Researcher: The target is the ribonuclease P protein component from unclassified Elusimicrobiota.

Target sequence: MTEGLGFGPDARLLDRADFRAVFKEGKKTVGKWLILWHRAGPADRAPRLGLSVSSKVGGAVRRNRLKRLLRETFRLRRAQLAEGLSVVAYPRPGCPWTSRADAERDFLELLKRAGLLRA

Starting nanobody, numbered sequentially along the chain: QVQLQESGGGLVQAGGSLRLSCAASGTDIDIFAMGWYRQAPGKEREFVATILPVGITEYADSVKGRFTISRDNAKNTVYLQMNSLKPEDTAVYYCAVNLSYSYSYSEDDYYWGQGTQVTVSS

Structure prediction before any mutation:
């Protein structure tokens, strides 16, 4: 069972087939503290997020905090993401984030580098 | 440098069970697809099972319901639990890691273990 399958009434999460497609057919963009796997999709579909948070980042409290930081960042930036995007976010072991601003900086850096922000 | 070491093969009677292990070093396995393949004498290597990041699994039709792939990220090890074994499962079993998720499924970044023999007697 993957953590991160839910963030409110809208079903903006990747389903199991979408996770598979992102990992098997998509691209990987690697940063110091964050990895994004990502895949293009239909232009009329809103962007969707999956989370992959390893037990290597810490216990349940730490993992849930990192998930919350990433979900909130995604929610606030969703309108700026390429249409149809499926993205899986993986905070790397040792990730030092203590605030949403930390997560946002690393997330935006990778999105810009991968060309995943709308003009 | 990635190294994969398989173990757990052997001789087993039909209907029996074995668990194969694949210990990885040189990389953390939780960010890559890991898998098991097998090769019987005179045949090409064939897909058996894969486990993706986040724990999503897939199986060849011939082993569904009988084999289970799993991983222990703390031990950097992937397992294949093989139940209800049949003589047709006799093969050398190889562990593999797909090191690239960037550009489609290219074998350029696949790394293979040395293999472990499984022999199922009738």
């Amino acid at each position: 069972m993957t953590e991160g399958l839910g963030f409110g009434p809208d079903a903006r999460l990747l389903d199991r087939a979408d996770f598979r497609a992102v990992f098997k057919e998509g691209k990987k963009t690697v940063g110091k503290w964050l990895i994004l796997w990502h895949r293009a999709g239909p232009a009329d579909r809103a962007p969707r997020l999956g989370l992959s948070v390893s037990s290597k980042v810490g216990g349940a409290v730490r993992r849930n905090r990192l998930k919350r930081l990433l979900r909130e960042t995604f929610r606030l930036r969703r309108a700026q993401l390429a249409e149809g995007l499926s993205v899986v976010a993986y905070p790397r072991p040792g990730c030092p984030w203590t605030s949403r601003a930390d997560a946002e900086r690393d997330f935006l850096e990778l999105l810009k580098r991968a060309g995943l922000l709308r003009a | 440098q990635v190294q994969l070491q398989e173990s757990g093969g052997g001789l087993v009677q039909a209907g029996g069970s074995l668990r194969l292990s694949c210990a990885a070093s040189g990389t953390d396995i939780d960010i890559f697809a890991m898998g098991w393949y097998r090769q019987a004498p005179g045949k090409e290597r064939e897909f058996v099972a894969t486990i993706l990041p986040v724990g999503i699994t897939e199986y060849a039709d011939s082993v569904k319901g009988r084999f289970t792939i799993s991983r222990d990220n703390a031990k950097n090890t992937v397992y294949l639990q093989m139940n209800s074994l049949k003589p047709e499962d006799t093969a050398v079993y190889y562990c593999a890691v797909n090191l690239s998720y960037s550009y489609s499924y290219s074998e350029d970044d696949y790394y293979w273990g040395q293999g472990t023999q499984v022999t199922v007697s009738s």

Modeller: All structures here, and all judgements that a change strengthens, weakens or preserves binding, are computed rather than measured.

Researcher: Trial 1 is Asp30→Glu/Pro53→Leu/Val54→Leu. The binder's Asp30, in CDR1, hydrogen-bonds to target Ser54 and Tyr90. In CDR2, Pro53 touches target Phe23, and Val54 touches Phe19, Phe23 and Ser52. What happens?

Modeller: The design is predicted to bind far more tightly and becomes the template, our running best. Glu30 keeps the hydrogen bonds and also lies against Tyr90. Leu53 additionally reaches target Trp37, Ser52 and Tyr90, while Leu54 keeps valine's partners. Longer side chains probably fill this aromatic surface better, though no single mutation can claim the gain.

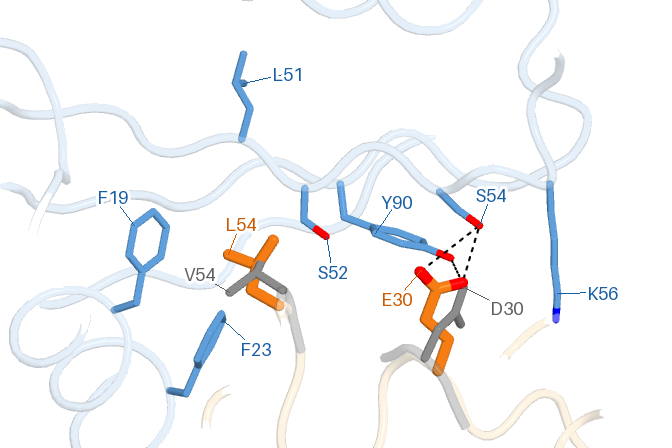
Val54→Leu and Asp30→Glu near target Phe19, Phe23, Ser54 and Tyr90, with old side chains gray, new ones orange and target residues blue. In every panel, a dashed line is a polar contact in that particular model; the text goes by what most predictions agree on, which may be fewer bonds.

Researcher: Trial 2 is Asp28→Trp/Leu54→Tyr. Asp28, in CDR1, forms a salt bridge with target Lys56, and Leu54 sits against the target's two phenylalanines.

Modeller: This pair is much less likely to bind, by the model, and no reliable placement emerges. Losing the salt bridge or pushing a hydroxyl into a greasy site could be responsible.

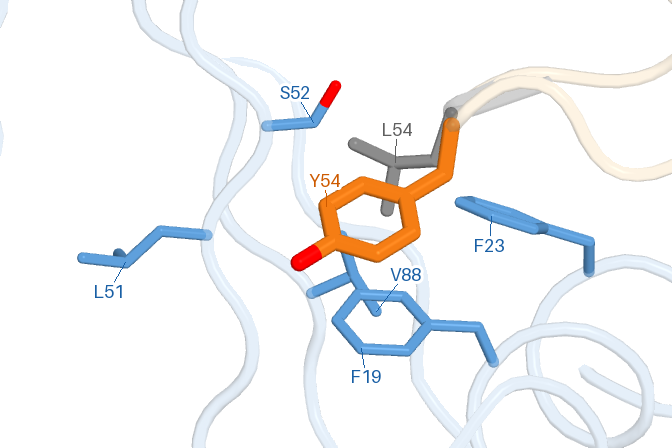
Leu54→Tyr with target Phe19, Phe23, Leu51, Ser52 and Val88.

Researcher: What about trial 3, Leu53→Trp/Ile56→Leu/Tyr101→Ile? Leu53 lies on the aromatic patch, Ile56 in CDR2 contacts target Arg16, Phe19, Arg20 and Phe23, and Tyr101 in CDR3 touches target Lys28 and Val30.

Modeller: It underperforms badly in silico. The binding geometry is too uncertain to read contacts from. Tryptophan may be too bulky at 53, but the other mutations could matter too.

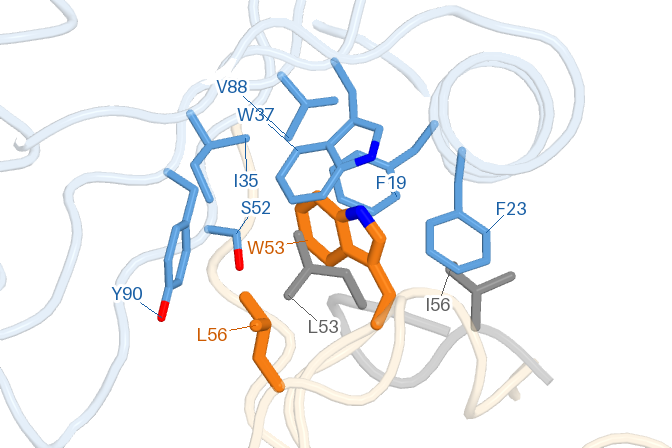
Leu53→Trp and Ile56→Leu near target Phe19, Phe23, Trp37 and Tyr90.

Researcher: Trial 4 is Leu53→Val/Tyr103→Lys. Leu53 spans target Phe23 to Tyr90, while Tyr103, in CDR3, only grazes target Gly26.

Modeller: Much weaker binding is predicted, again without a dependable structure. Valine may fall short of leucine's partners, and lysine adds positive charge near a lysine-rich stretch of the target.

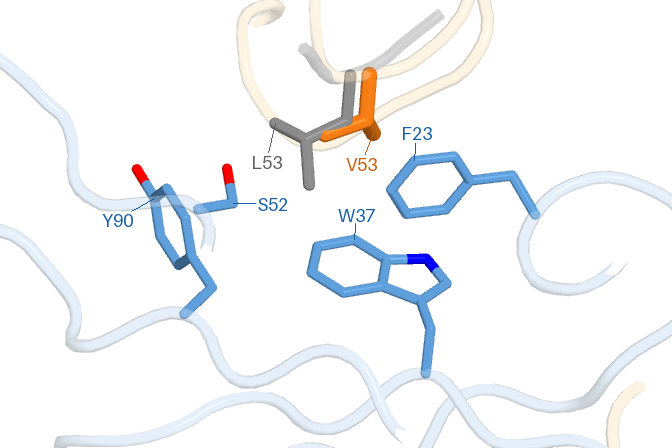
Leu53→Val with target Phe23, Trp37, Ser52 and Tyr90.

Researcher: In trial 5, Asp28→Tyr/Tyr101→Glu changes the residue paired with target Lys56 and the one resting on target Lys28 and Val30.

Modeller: That is expected to hurt, so the template stays. Tyr28 hydrogen-bonds to target Ser54 and leans on Lys56 and Pro93, while Glu101 hardly reaches Lys28. The new contacts may not repay the lost salt bridge and CDR3 packing.

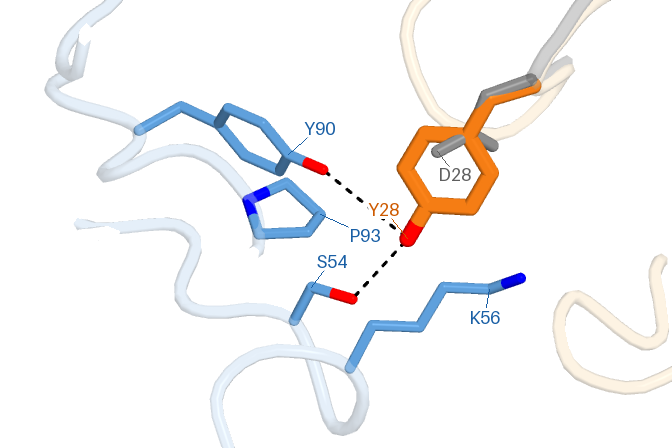
Asp28→Tyr with target Ser54, Lys56, Tyr90 and Pro93.

Researcher: Trial 6 is Ile31→Pro/Ser100→Gly/Tyr101→Glu. Ile31, in CDR1, contacts target Ile35, Trp37 and Tyr90. Ser100 brushes target Lys28, and Tyr101 still rests on Lys28 and Val30.

Modeller: This combination outperforms the template in silico and replaces it. Pro31 stays against Ile35 and Tyr90. Gly100 and Glu101 both hydrogen-bond through their backbones to Lys28, and the binder's Asp28 gains contacts with target Tyr90 and Pro93. Glycine's flexibility may let CDR3 settle along the target strand, which would explain why Glu101 sits differently than in trial 5.

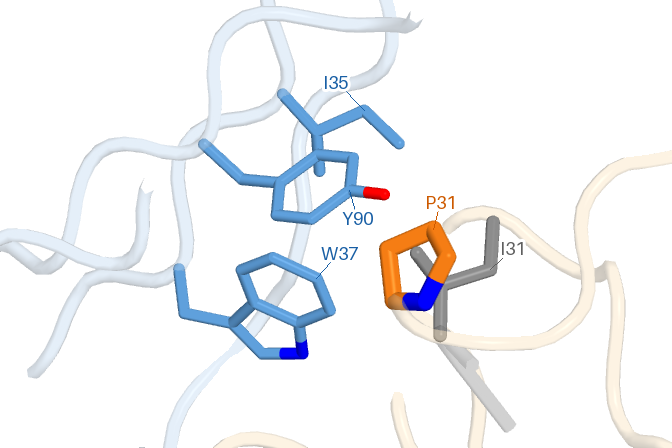
Ile31→Pro with target Ile35, Trp37 and Tyr90.

Researcher: Trial 7 makes Ser102→Arg/Tyr105→Arg in CDR3. The old residues have only glancing contact with target Lys28 and Lys24, respectively.

Modeller: The model rates it more likely to bind, and both arginines carry forward. Arg102 lies along target Lys27 despite their like charges, and Arg105 has no lasting contact. The added packing may contribute, but the contacts don't really explain the gain.

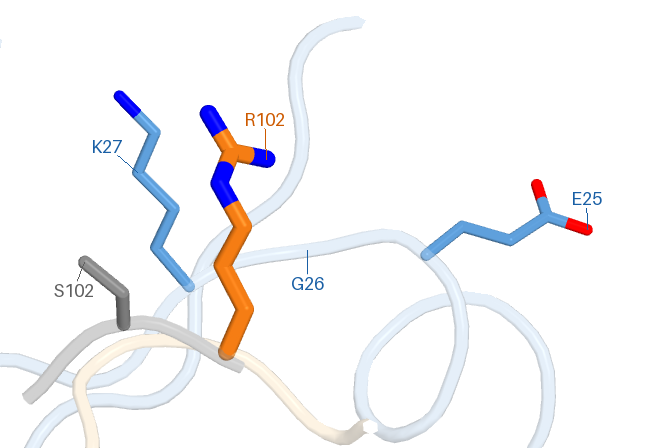
Ser102→Arg with target Glu25, Gly26 and Lys27.

Researcher: Trial 8 is Phe32→Tyr/Gly55→Leu/Gly100→Arg. Phe32, in CDR1, touches target Lys28 and Ile35. The glycines make backbone hydrogen bonds, Gly55 to target Arg16 and Gly100 to Lys28.

Modeller: Binding is predicted to weaken. Both backbone bonds survive, but Tyr32 loses Ile35. The new side chains at 55 and 100 add no contacts and may strain loop shapes that glycine adopts easily.

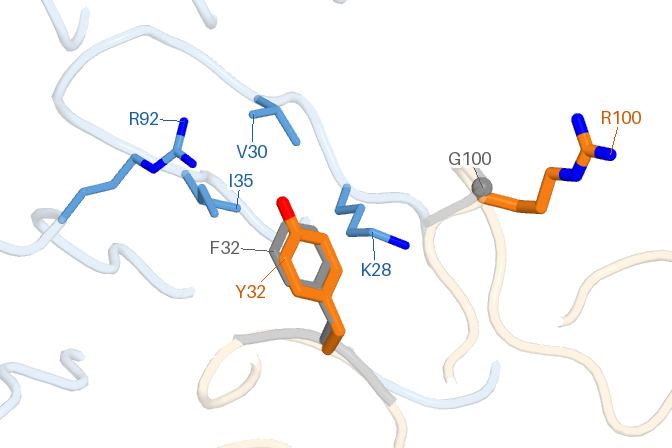
Phe32→Tyr and Gly100→Arg with target Lys28, Val30, Ile35 and Arg92.

Researcher: And trial 9, Glu30→Trp/Tyr103→Phe? Glu30 hydrogen-bonds to target Ser54 and Tyr90, and Tyr103 now rests on target Lys24.

Modeller: These are expected to hurt a great deal. Phe103 keeps its contact, but Trp30 lies on Tyr90 without either hydrogen bond. The binder's Leu53 also leaves target Ser52 and Tyr90, and Pro31 loses a backbone bond to target Trp37. The bulky ring probably disturbs both loops.

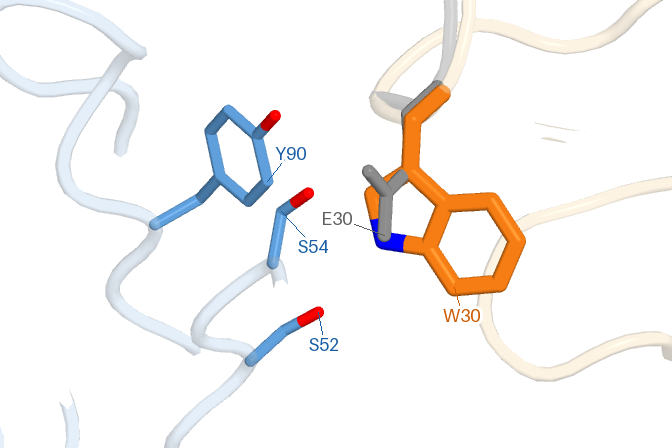
Glu30→Trp with target Ser52, Ser54 and Tyr90.

Researcher: Trial 10 is Leu53→Thr/Gly55→His/Arg102→Tyr. Leu53 contacts target Phe23, Ser52 and Tyr90, Gly55 bonds to Arg16, and Arg102 lies along Lys27.

Modeller: The prediction is for far weaker binding. His55 keeps the backbone bond, and Tyr102 touches target Gly26 and hydrogen-bonds to Lys27. However, Thr53 reaches only Phe23 and Trp37, and the binder's Glu30 loses its bond to Tyr90. Poorer filling of the central patch is a plausible cause.

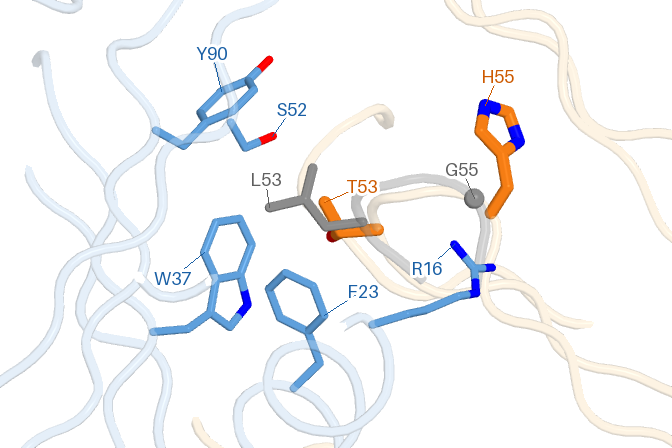
Leu53→Thr and Gly55→His with target Arg16, Phe23, Trp37, Ser52 and Tyr90.

Researcher: Trial 11 is Leu54→Phe/Leu99→Ala. Leu54 touches target Phe19, Phe23 and Ser52, with a backbone bond to Arg16. Leu99, in CDR3, skims target Lys28.

Modeller: Predicted binding is about unchanged, and the template stays. Both new residues keep their predecessors' contacts. Position 54 apparently accepts a nonpolar ring, so size alone seems unlikely to explain trial 2.

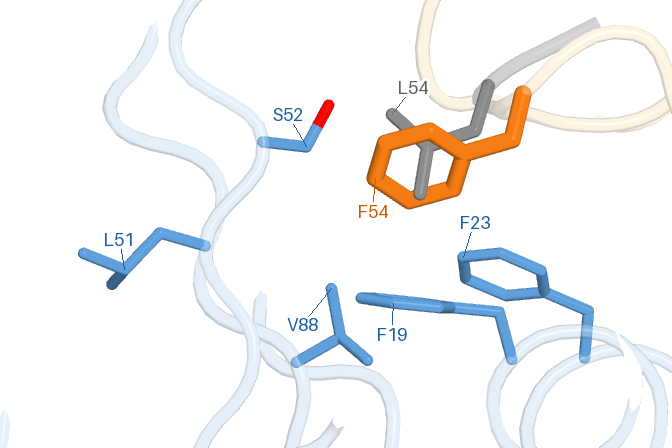
Leu54→Phe with target Phe19, Phe23, Leu51, Ser52 and Val88.

Researcher: In trial 12, Thr57→Pro/Arg102→Asp changes a CDR2 residue whose backbone bonds to target Arg20, along with the arginine beside target Lys27.

Modeller: It is far less likely to bind, by the model. Pro57 loses that bond, Asp102 touches Lys27 without forming a salt bridge, and Glu30 lets go of target Tyr90. Proline may distort CDR2, and an opposite charge at 102 does not rescue the design.

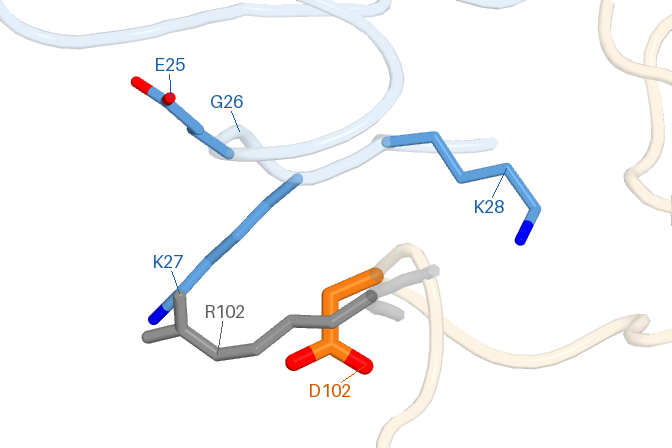
Arg102→Asp with target Glu25, Gly26, Lys27 and Lys28.

Researcher: Trial 13, Leu53→Pro/Glu101→Tyr, restores two starting residues. Leu53 sits on the central patch, while Glu101 touches target Lys27 and pairs backbones with Lys28.

Modeller: The reversion underperforms in silico. Tyr101 keeps glutamate's contacts, but Pro53 touches only target Phe23 and Trp37. The binder's Leu54 loses Ser52, and Glu30 loses its Tyr90 bond. That points toward position 53, without isolating it.

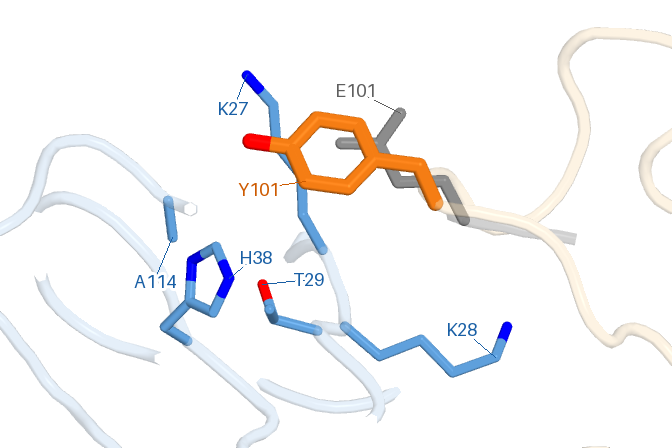
Glu101→Tyr with target Lys27, Lys28, Thr29, His38 and Ala114.

Researcher: Trial 14 is Phe32→Leu/Asp108→Ser. Phe32 contacts target Lys28 and Ile35, while Asp108, in CDR3, has no persistent partner on the target.

Modeller: This is expected to help, and it becomes the template. Leu32 keeps only Lys28, and Ser108 stays clear of the target. The binder's Glu30 gains a salt bridge to target Lys56 as Asn76 loses its hydrogen bond there. A smaller residue at 32 may let CDR1 shift favorably.

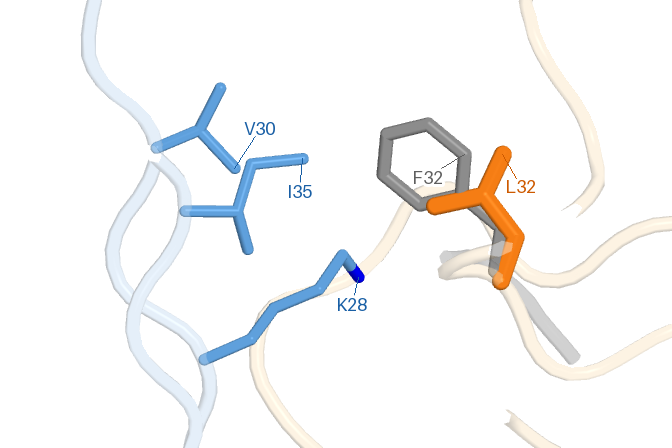
Phe32→Leu with target Lys28, Val30 and Ile35.

Researcher: What of trial 15, Pro31→Leu/Glu58→Gln/Arg102→Glu? Pro31 touches target Ile35 and Tyr90 and bonds to Trp37. Glu58, in CDR2, forms salt bridges with target Arg20 and Lys24, and Arg102 lies along Lys27.

Modeller: The design is predicted to bind much more weakly, with no trustworthy arrangement of the complex. Glutamine cannot form those salt bridges, and leucine may loosen CDR1, but the causes can't be separated.

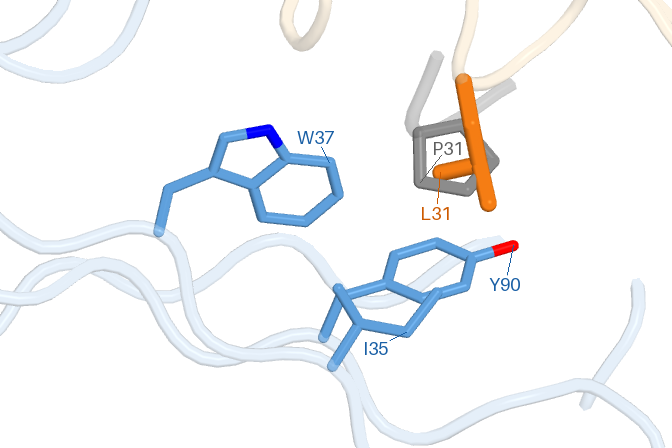
Pro31→Leu with target Ile35, Trp37 and Tyr90.

Researcher: Trial 16 is Asp28→Leu/Ile56→Asp. Asp28 engages target Lys56, Tyr90 and Pro93, and Ile56 lies against target Phe19, Arg20 and Phe23.

Modeller: It underperforms by a wide margin in silico. Asp56 forms salt bridges with target Arg16 and Arg20 but gives up the phenylalanines. Leu28 retains only Pro93, and Glu30 also loses Lys56. Exposed charge pairs probably cannot replace that packing and the lost CDR1 bonds.

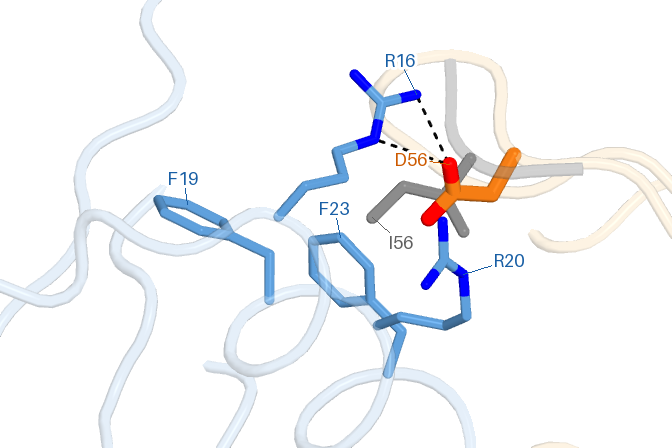
Ile56→Asp with target Arg16, Phe19, Arg20 and Phe23.

Researcher: Trial 17 is Asp28→Gly/Leu53→Phe/Gly100→Ser. Asp28 pairs with target Lys56 and Tyr90, Leu53 covers the central patch, and Gly100 bonds to target Lys28.

Modeller: The model finds binding much less likely. Phe53 keeps leucine's partners and adds target Trp37, and Ser100 keeps the backbone bond. Gly28 makes no stable contact, and Glu30 loses Lys56. Weaker CDR1 anchoring may be the cause, or the ring at 53 may crowd its neighbours.

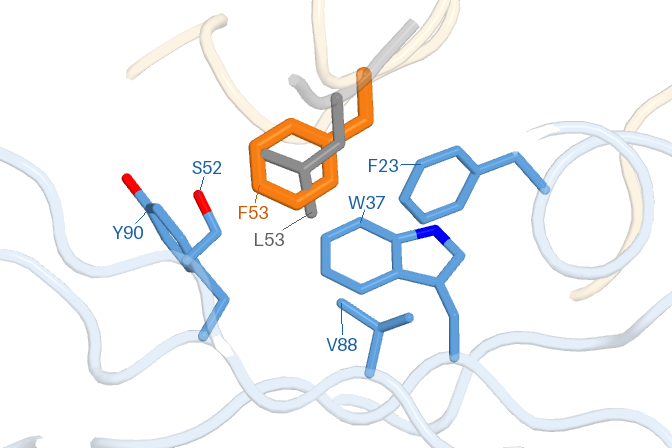
Leu53→Phe with target Phe23, Trp37, Ser52, Val88 and Tyr90.

Researcher: Trial 18 is Asp28→Trp/Leu99→Phe. Asp28 again contacts target Lys56, Tyr90 and Pro93, and Leu99 skims target Lys28.

Modeller: It performs about as well as the template in silico and is not adopted. Trp28 lies against Lys56 and Pro93 and hydrogen-bonds to Tyr90, perhaps offsetting the salt bridges lost from positions 28 and 30. Phe99 remains peripheral. This makes Tyr54 the likelier problem in trial 2, although the template differed then.

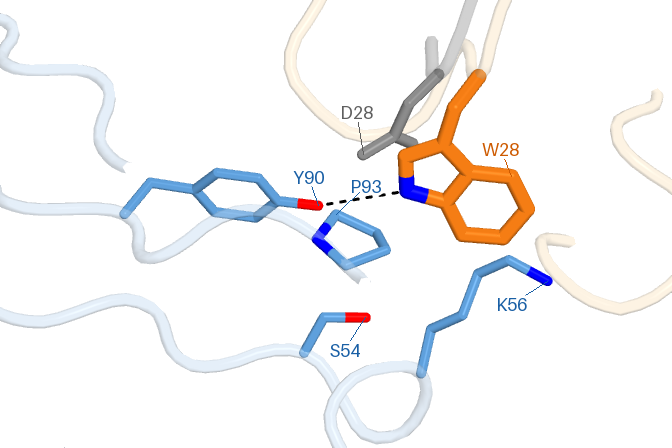
Asp28→Trp with target Ser54, Lys56, Tyr90 and Pro93.

Researcher: Which design is best overall?

Modeller: The one from trial 14, which also carries the mutations of trials 1, 6 and 7. It is predicted to bind far more tightly than the start, with a confidently modelled interface.

Final sequence: QVQLQESGGGLVQAGGSLRLSCAASGTDIEPLAMGWYRQAPGKEREFVATILLLGITEYADSVKGRFTISRDNAKNTVYLQMNSLKPEDTAVYYCAVNLGERYSRSESDYYWGQGTQVTVSS

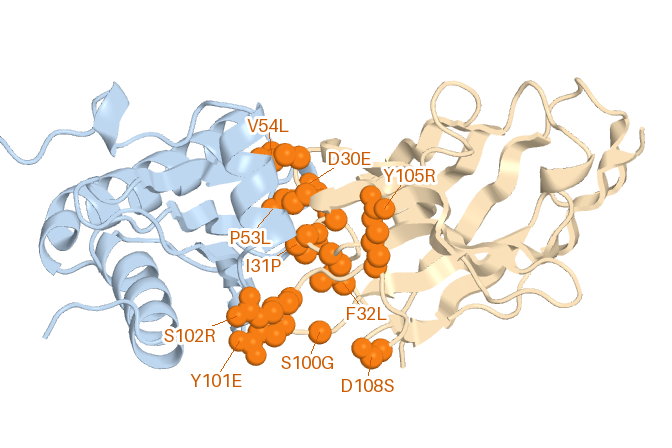
The whole final complex, with the target pale blue, the binder pale orange and side chains that differ from the start as orange spheres.

Researcher: So what does this target want from a binder?

Modeller: The predictions favor nonpolar CDR2 side chains on the target's Phe19, Phe23 and Tyr90: leucine at 53, leucine or phenylalanine at 54, and isoleucine at 56. Beside them, Glu58 pairs with target Arg20 and Lys24.

In CDR1, they favor Glu30 bonding to target Ser54, Tyr90 and Lys56, a compact Pro31 and Leu32, and a residue at 28 that engages both Lys56 and Tyr90, as aspartate and tryptophan do. CDR3 fares best with Gly100 and Glu101 bonding through their backbones to target Lys28, and Arg102 along Lys27. Position 99 appears tolerant.

They argue against replacing Leu53 or the glycines at 55 and 100, and against tryptophan at 30, tyrosine at 54, aspartate at 56 and proline at 57. Adding acids just because the target is basic is not reliably rewarded. Since mutations always came in groups, each of these preferences remains an inference.